# Editing a minibinder against a phosphotransferase EIIB domain

The target is a phosphotransferase system EIIB component type 2/3 domain-containing protein.

Target sequence: MAEGKLILCVCGGGINTSLNAKNKINEYLSEQGIHDVEVIHAMIGDINPYRGRPNMVVVWMTQIDPTFDAPGVQGMSFVIGSKKAKAQLCEQIVQKLNEVCGG

Starting minibinder: SEFRIRRVLRKFLKKNIEEGISPDEVIEDIFSNLRGEGMGITPKNVAKFMKSFPFDNEKDFEEFIKEMEKLQ

In silico complex, binder last:
């Protein structure tokens, strides 16, 4: 099934930036016909259960936590970047997810 | 002067961010990124961070940069 592939969007105290990133990524995935990837959002204080999880890419709206052992991207373009920058970021995220998932 | 930086950011962000997102939430994420890099919250550092993103409205962004430079 689609289980095992995860994109985790992380914000600081304001939840809506990571929610916006999640929504934009889901729109991109749908447009690309990708249906086996779960996208979730969380505040930085709630991400510890995801530490060490395989098959995951993190989209950081706040400062990147270098101790979080998963590939990540800086995600601020989802809220402040151009339409083109958002599309390029989605492409980067999917590419990183495929790499970490072996494929 | 952080107050002045926030005012300039708020003015730009009100016109240039996704609907339903508070400019203040974006500002806090911007500041968090700068602090994570060990950078102070200064007009120069904020402008440098914002220049790393291409924006659709280049005129608004040029005005934002000029206003930020005036705070130097």
């Amino acid at each position: 099934m689609a289980e095992g592939k995860l994109i985790l969007c992380v914000c600081g105290g304001g939840i809506n930036t990571s929610l916006n990133a999640k929504n934009k990524i889901n729109e991109y995935l749908s447009e690309q016909g990708i249906h086996d990837v779960e996208v979730i959002h969380a505040m930085i204080g709630d991400i510890n259960p995801y530490r060490g999880r395989p098959n995951m890419v993190v989209v950081w709206m706040t400062q990147i936590d270098p101790t979080f052992d998963a590939p990540g991207v800086q995600g601020m373009s989802f809220v402040i970047g151009s339409k083109k920058a958002k599309a390029q970021l989605c492409e980067q995220i999917v590419q990183k997810l495929n790499e970490v998932c072996g494929g | 002067s952080e107050f002045r930086i926030r005012r300039v950011l708020r003015k730009f962000l009100k016109k240039n961010i996704e609907e339903g997102i508070s400019p203040d939430e974006v500002i806090e994420d911007i500041f968090s990124n700068l602090r994570g890099e060990g950078m102070g919250i200064t007009p120069k550092n904020v402008a440098k961070f914002m220049k790393s993103f291409p924006f659709d409205n280049e005129k608004d962004f040029e005005e934002f940069i000029k206003e930020m430079e005036k705070l130097q």

All structures and binding outcomes here are computed predictions, not measurements.

## Round 1

The binder variant with glutamate in place of Asp29 is predicted to bind more strongly than the starting design, and becomes the incumbent. On helix 2, aspartate hydrogen-bonds to target Thr17. Glutamate instead bonds to target Thr62 and the backbone of the target's Gly12, Gly13 and Gly14. Its extra methylene probably brings the carboxylate within reach of this glycine loop, where backbone amides can cradle an anion.

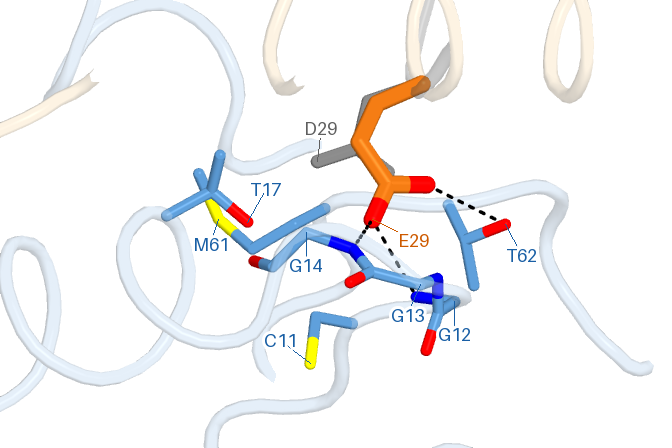
Glutamate (orange) in place of Asp29 (gray), with target residues including Gly12 to Gly14 and Thr62 in blue. Only one of the repeated predictions is pictured each time, with dashes for its possible hydrogen bonds; only those that persist from model to model count as bonds in the text.

## Round 2

Scoring lysine in place of Met39 and glutamate in place of Pro54 suggests far poorer predicted binding, so the incumbent stays. Of these loop residues, Met39 makes no lasting target contact, while Pro54 pairs backbones with target Ser82 and rests against target Ala85. The variant cannot be placed reliably, leaving the cause open.

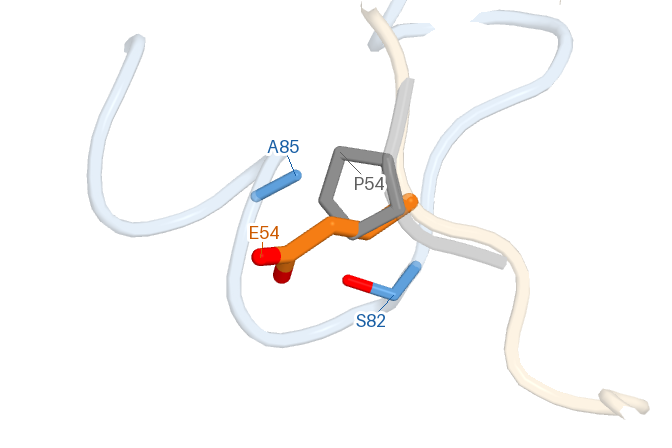
Glutamate in place of Pro54, overlaid on the earlier pose beside target Ser82 and Ala85.

## Round 3

With histidine in place of Phe53 and valine in place of Phe55, the target is predicted to be bound about as well as by the incumbent. Histidine preserves this loop's packing against target Met76 and Ile80 and hydrogen-bonds to target Ser77, while the smaller valine only grazes Ile80. Gains and losses may cancel, and neither edit is kept.

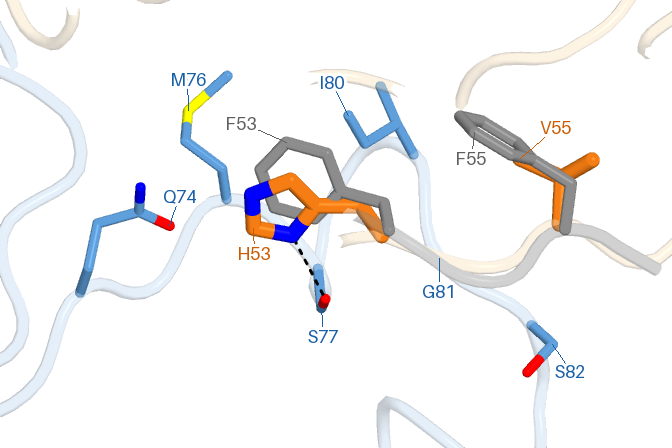
Histidine and valine in place of Phe53 and Phe55, near target Met76, Ser77 and Ile80.

## Round 4

The variant with histidine in place of Gly20, tyrosine in place of Ile30, serine in place of Gly36 and tyrosine in place of Asp56 is expected to bind far more weakly, and is dropped. In the incumbent, Gly36 bonds through its backbone to target Gln63, and Asp56 contacts target Ser82 and Lys83. Every replacement is larger, so crowding is plausible, but no dependable structure emerges to show it.

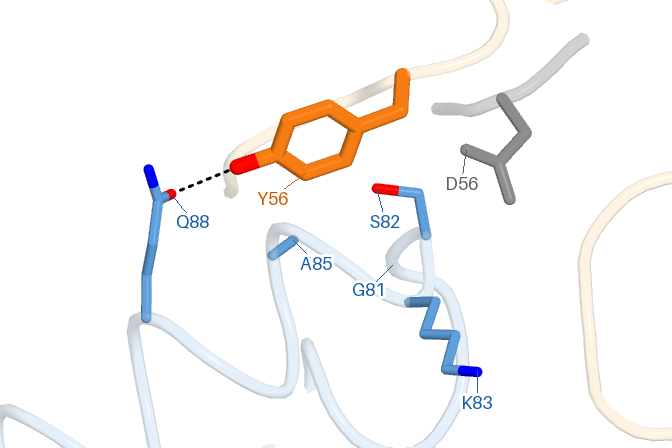
Tyrosine in place of Asp56, near target Ser82 and Lys83.

## Round 5

Scoring serine in place of Glu18, valine in place of Ile21 and valine in place of Phe55 suggests better modelled binding, and all three loop edits carry forward. Glu18 forms salt bridges with target Lys24 and Lys86. Serine gives these up for hydrogen bonds to the target's Lys86 and Phe78 backbone, while both valines shed some packing. A short hydroxyl side chain may fit closely here, though its contribution is not isolated.

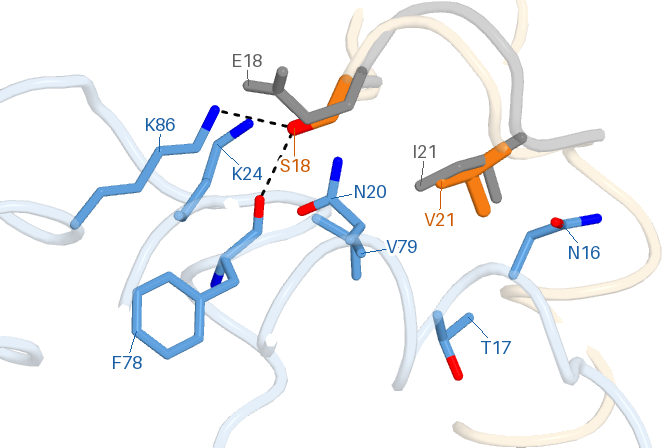
Serine and valine in place of Glu18 and Ile21, near target Asn20, Phe78, Val79 and Lys86.

## Round 6

With glutamate in place of Pro54 alone, the target is expected to be bound far worse than by the incumbent, which stays. Proline contacts target Ser82 and Ala85, whereas the variant finds no convincing placement. In this version of the binder, the loop may depend on proline's rigidity.

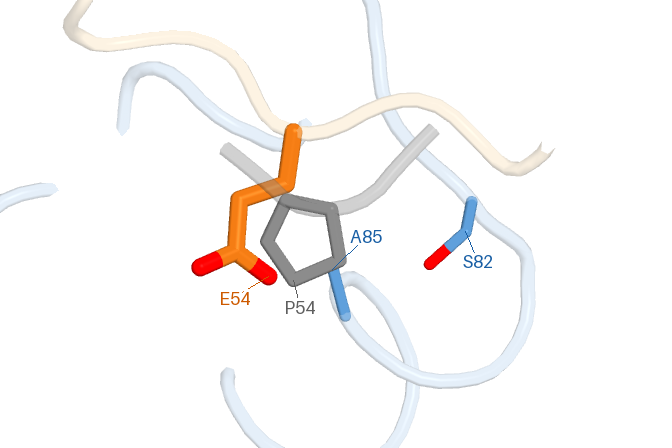
Glutamate in place of Pro54, near target Ser82 and Ala85.

## Round 7

The variant with asparagine in place of Glu25, glutamine in place of Glu37, leucine in place of Phe53 and glycine in place of Asp56 is predicted to bind more weakly, and is set aside. On helix 2, the shorter asparagine loses Glu25's hydrogen bonds to target Asn16. Leucine gives up packing against target Gln74 and Ser77, and glycine scarcely reaches target Ser82. Lost reach at several positions may add up.

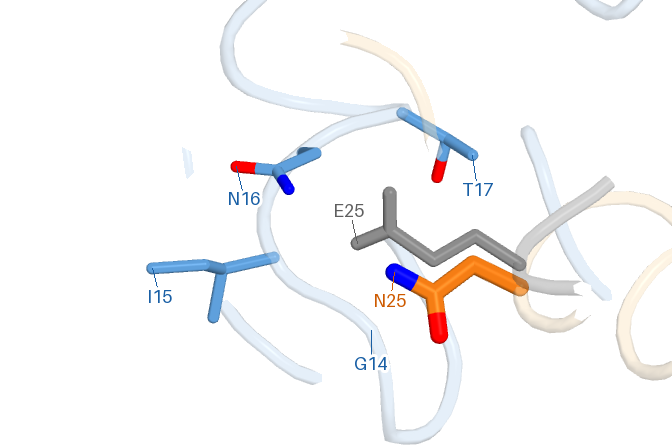
Asparagine in place of Glu25, near target Gly14 to Thr17.

## Round 8

Scoring isoleucine in place of Val21, arginine in place of Glu28, leucine in place of Glu37 and tyrosine in place of Phe49 suggests better predicted binding, giving a new incumbent. Isoleucine adds packing against target Asn16 and Thr17. Arginine lies against target Gly13, where Glu28 had no stable contact, and binder Glu29 regains bonds to target Gly13 and Thr62. Leu37 and Tyr49 hardly engage the target, but credit cannot be divided among the four.

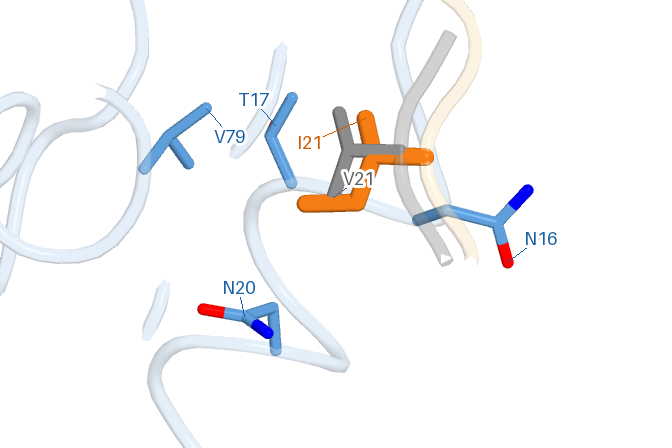
Isoleucine in place of Val21, near target Asn16, Thr17, Asn20 and Val79.

## Round 9

With glutamate in place of Pro54, the target is predicted to be bound better than by the incumbent, and the edit is kept. The backbone pairing with target Ser82 survives, and the residue trades contact with target Ala85 for packing and another hydrogen bond at Ser82. Since the same edit fares badly in round 6, its value apparently depends on the round 8 edits. The contacts do not reveal how.

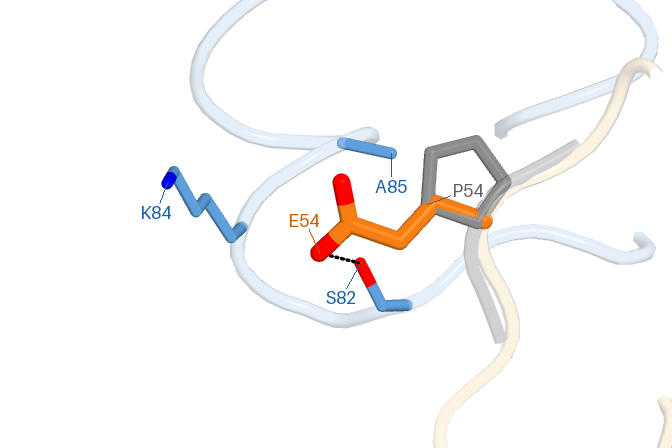
Glutamate in place of Pro54, near target Ser82, Lys84 and Ala85.

## Round 10

The variant with tryptophan in place of the binder's Asn16 is expected to bind far more weakly, and is discarded. Old and new side chains both merely brush target Val79, yet nearby binder Ser18 loses its bonds to target Phe78 and Lys86. The bulky ring may distort the loop they share.

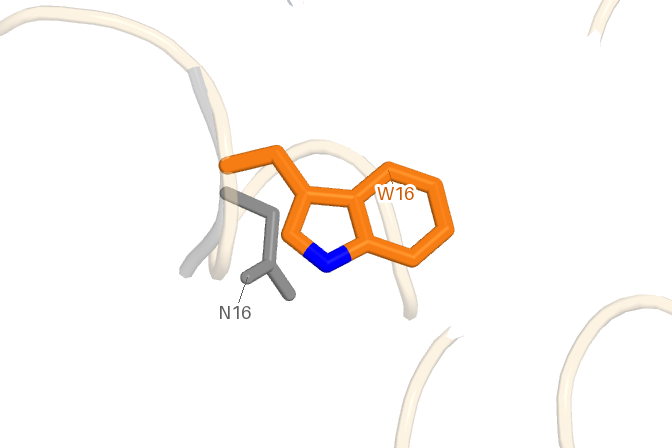
Tryptophan in place of binder Asn16, with no target residue near enough to draw.

## Round 11

Scoring threonine in place of Ser18, methionine in place of Val26, aspartate in place of Glu29 and glutamate in place of Phe53 suggests far poorer computed binding, so none is kept. Without a trustworthy pose, explanations are tentative. Aspartate may fall short of the target's glycine loop, and glutamate would put charge where Phe53 covers the target's nonpolar Met76 and Ile80.

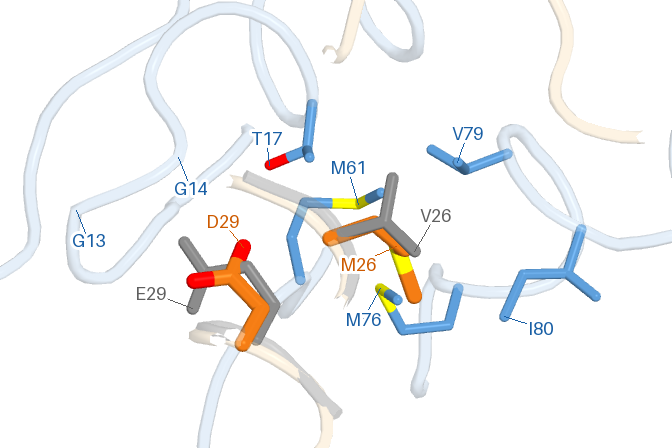
Aspartate and methionine in place of Glu29 and Val26, overlaid on the earlier pose near target Gly13, Met76 and Val79.

## Round 12

With alanine in place of Ser18, leucine in place of Glu29 and proline in place of Glu54, the target is expected to be bound far worse, and the incumbent stands. Alanine loses the hydrogen bonds to target Phe78 and Lys86, leucine those to the target's glycine loop and Thr62, and proline the side-chain bond to target Ser82. Leucine does lie against target Thr17 and Met76, but packing seems unable to repay the combined polar losses.

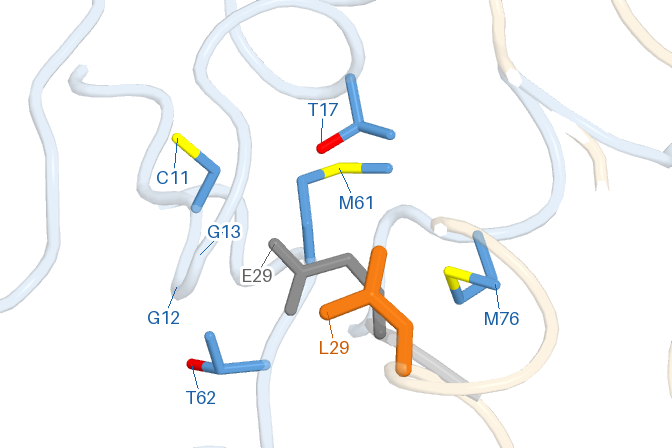
Leucine in place of Glu29, near target Gly12, Gly13, Thr17 and Met76.

## Round 13

The variant with valine in place of Ile21 and glutamine in place of Asn33 is predicted to bind more strongly, and takes over as incumbent. On helix 2, asparagine bonds to the backbone of target Met61. Glutamine instead reaches the backbones of target Trp60 and Thr62, retaining a bond to target Gln74. Valine loses packing against target Asn16 and Thr17, so the longer amide is a plausible source of the gain, though it is not tested alone.

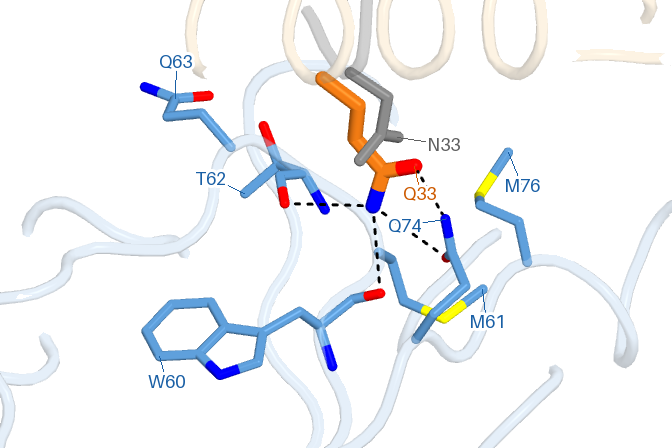
Glutamine in place of Asn33, near target Trp60, Met61, Thr62 and Gln74.

## Round 14

Scoring serine in place of Asp56 suggests essentially unchanged predicted binding, and aspartate stays. It rests against target Ser82, which serine only skims, so this loop contact probably contributes little.

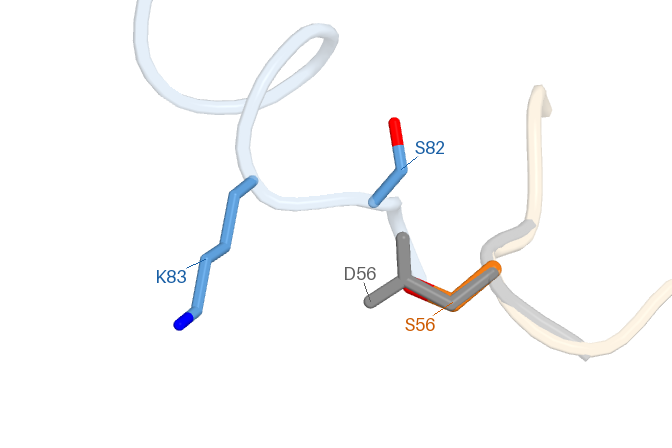
Serine in place of Asp56, near target Ser82 and Lys83.

## Round 15

With proline in place of Glu54, the target is predicted to be bound worse than by the incumbent, so glutamate remains. Proline keeps the backbone pairing and recovers contact with target Ala85, but has no side-chain hydrogen bond to offer target Ser82. In the present binder, that bond may outweigh rigidity.

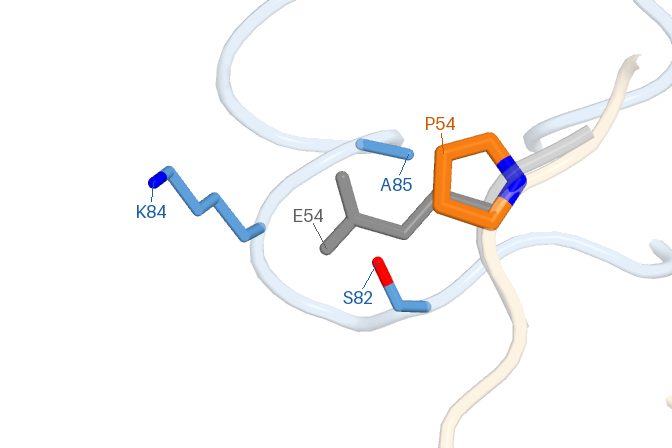
Proline in place of Glu54, near target Ser82, Lys84 and Ala85.

## Round 16

The variant with leucine in place of Glu25, histidine in place of Arg28, methionine in place of Glu29 and histidine in place of Tyr49 is expected to bind far more weakly, and is dropped. The incumbent's Glu25, Arg28 and Glu29 all hydrogen-bond to the target stretch from Gly12 to Asn16. Dismantling that network is a likely cause, although the variant yields no reliable complex to inspect.

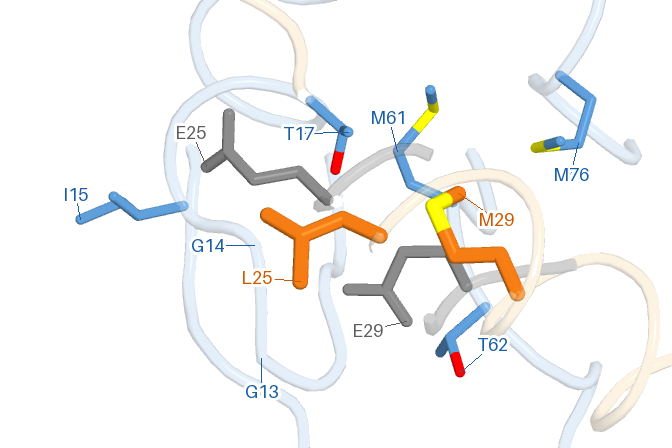
Methionine and leucine in place of Glu29 and Glu25, near target Gly13, Gly14 and Thr62.

## Round 17

Scoring glutamate in place of Leu13 suggests about the same modelled binding, and leucine is retained. From helix 1, leucine just grazes target Ile80, and glutamate makes no persistent contact. The position appears peripheral.

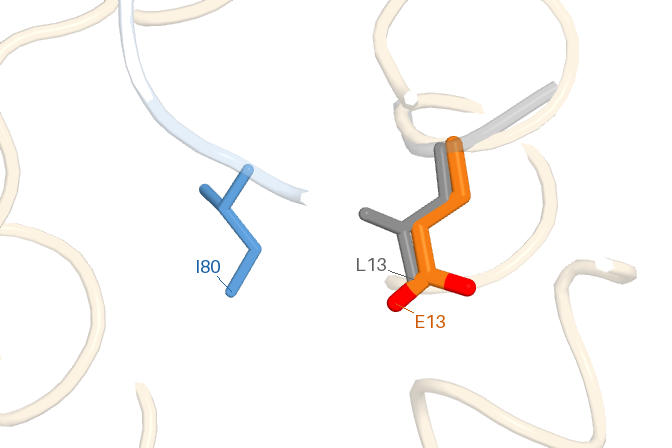
Glutamate in place of Leu13, near target Ile80.

## Round 18

With glutamine in place of Glu54, the target is expected to be bound far worse than by the incumbent, which stays. Glutamine holds target Ser82 through its backbone and reaches target Ala85 and Gln88, but loses glutamate's side-chain bond to Ser82. Losing negative charge near the target's lysines may matter, yet neutral proline costs less in round 15, so the size of the drop is unexplained.

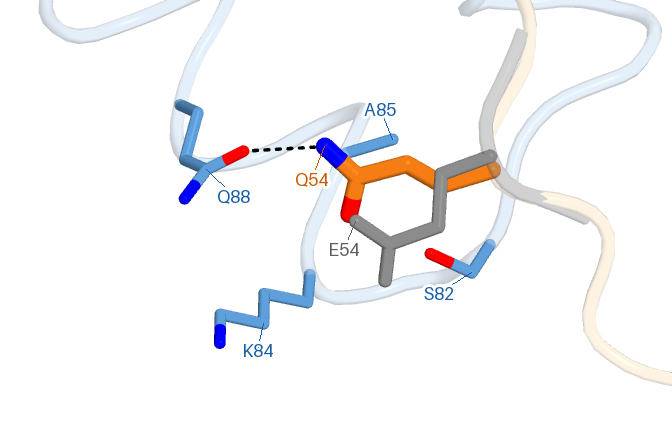
Glutamine in place of Glu54, near target Ser82, Lys84, Ala85 and Gln88.

## What the target wants

The overall best design comes from round 13 and is predicted, with a confidently modelled interface, to bind far better than the start. Its accumulated edits are Ser18, Val21, Arg28, Glu29, Gln33, Leu37, Tyr49, Glu54 and Val55.

Final sequence: SEFRIRRVLRKFLKKNISEGVSPDEVIREIFSQLRGLGMGITPKNVAKYMKSFEVDNEKDFEEFIKEMEKLQ

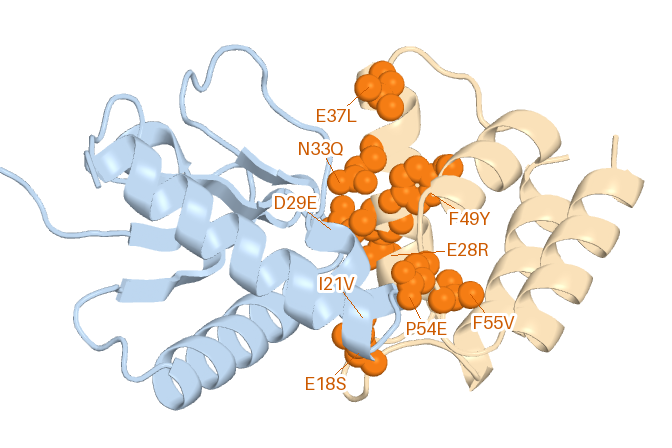
The final complex, with the target pale blue, the binder pale orange and side chains that differ from the start as orange spheres.

The predictions favor a binder whose helix 2 offers polar side chains long enough to reach the target's backbone. The clearest case is Glu29, at the target's glycine loop and Thr62. Binder Glu25, Arg28 and Gln33 extend that network, and Ser18 bonds to target Phe78 and Lys86, though evidence for these four comes from combined edits.

The favored designs also cover the target's nonpolar Met76, Val79 and Ile80, ultimately with binder Val21, Val26, Met50 and an aromatic ring at position 53. At binder position 54, they pair backbones with target Ser82, with glutamate preferred only once the round 8 edits have been made. Binder positions 13 and 56 tolerate the single edits tried.

The predictions argue against tryptophan at binder position 16 and glutamine at 54, and, less directly, against shortened or nonpolar side chains at 25 and 29 or negative charge at 53.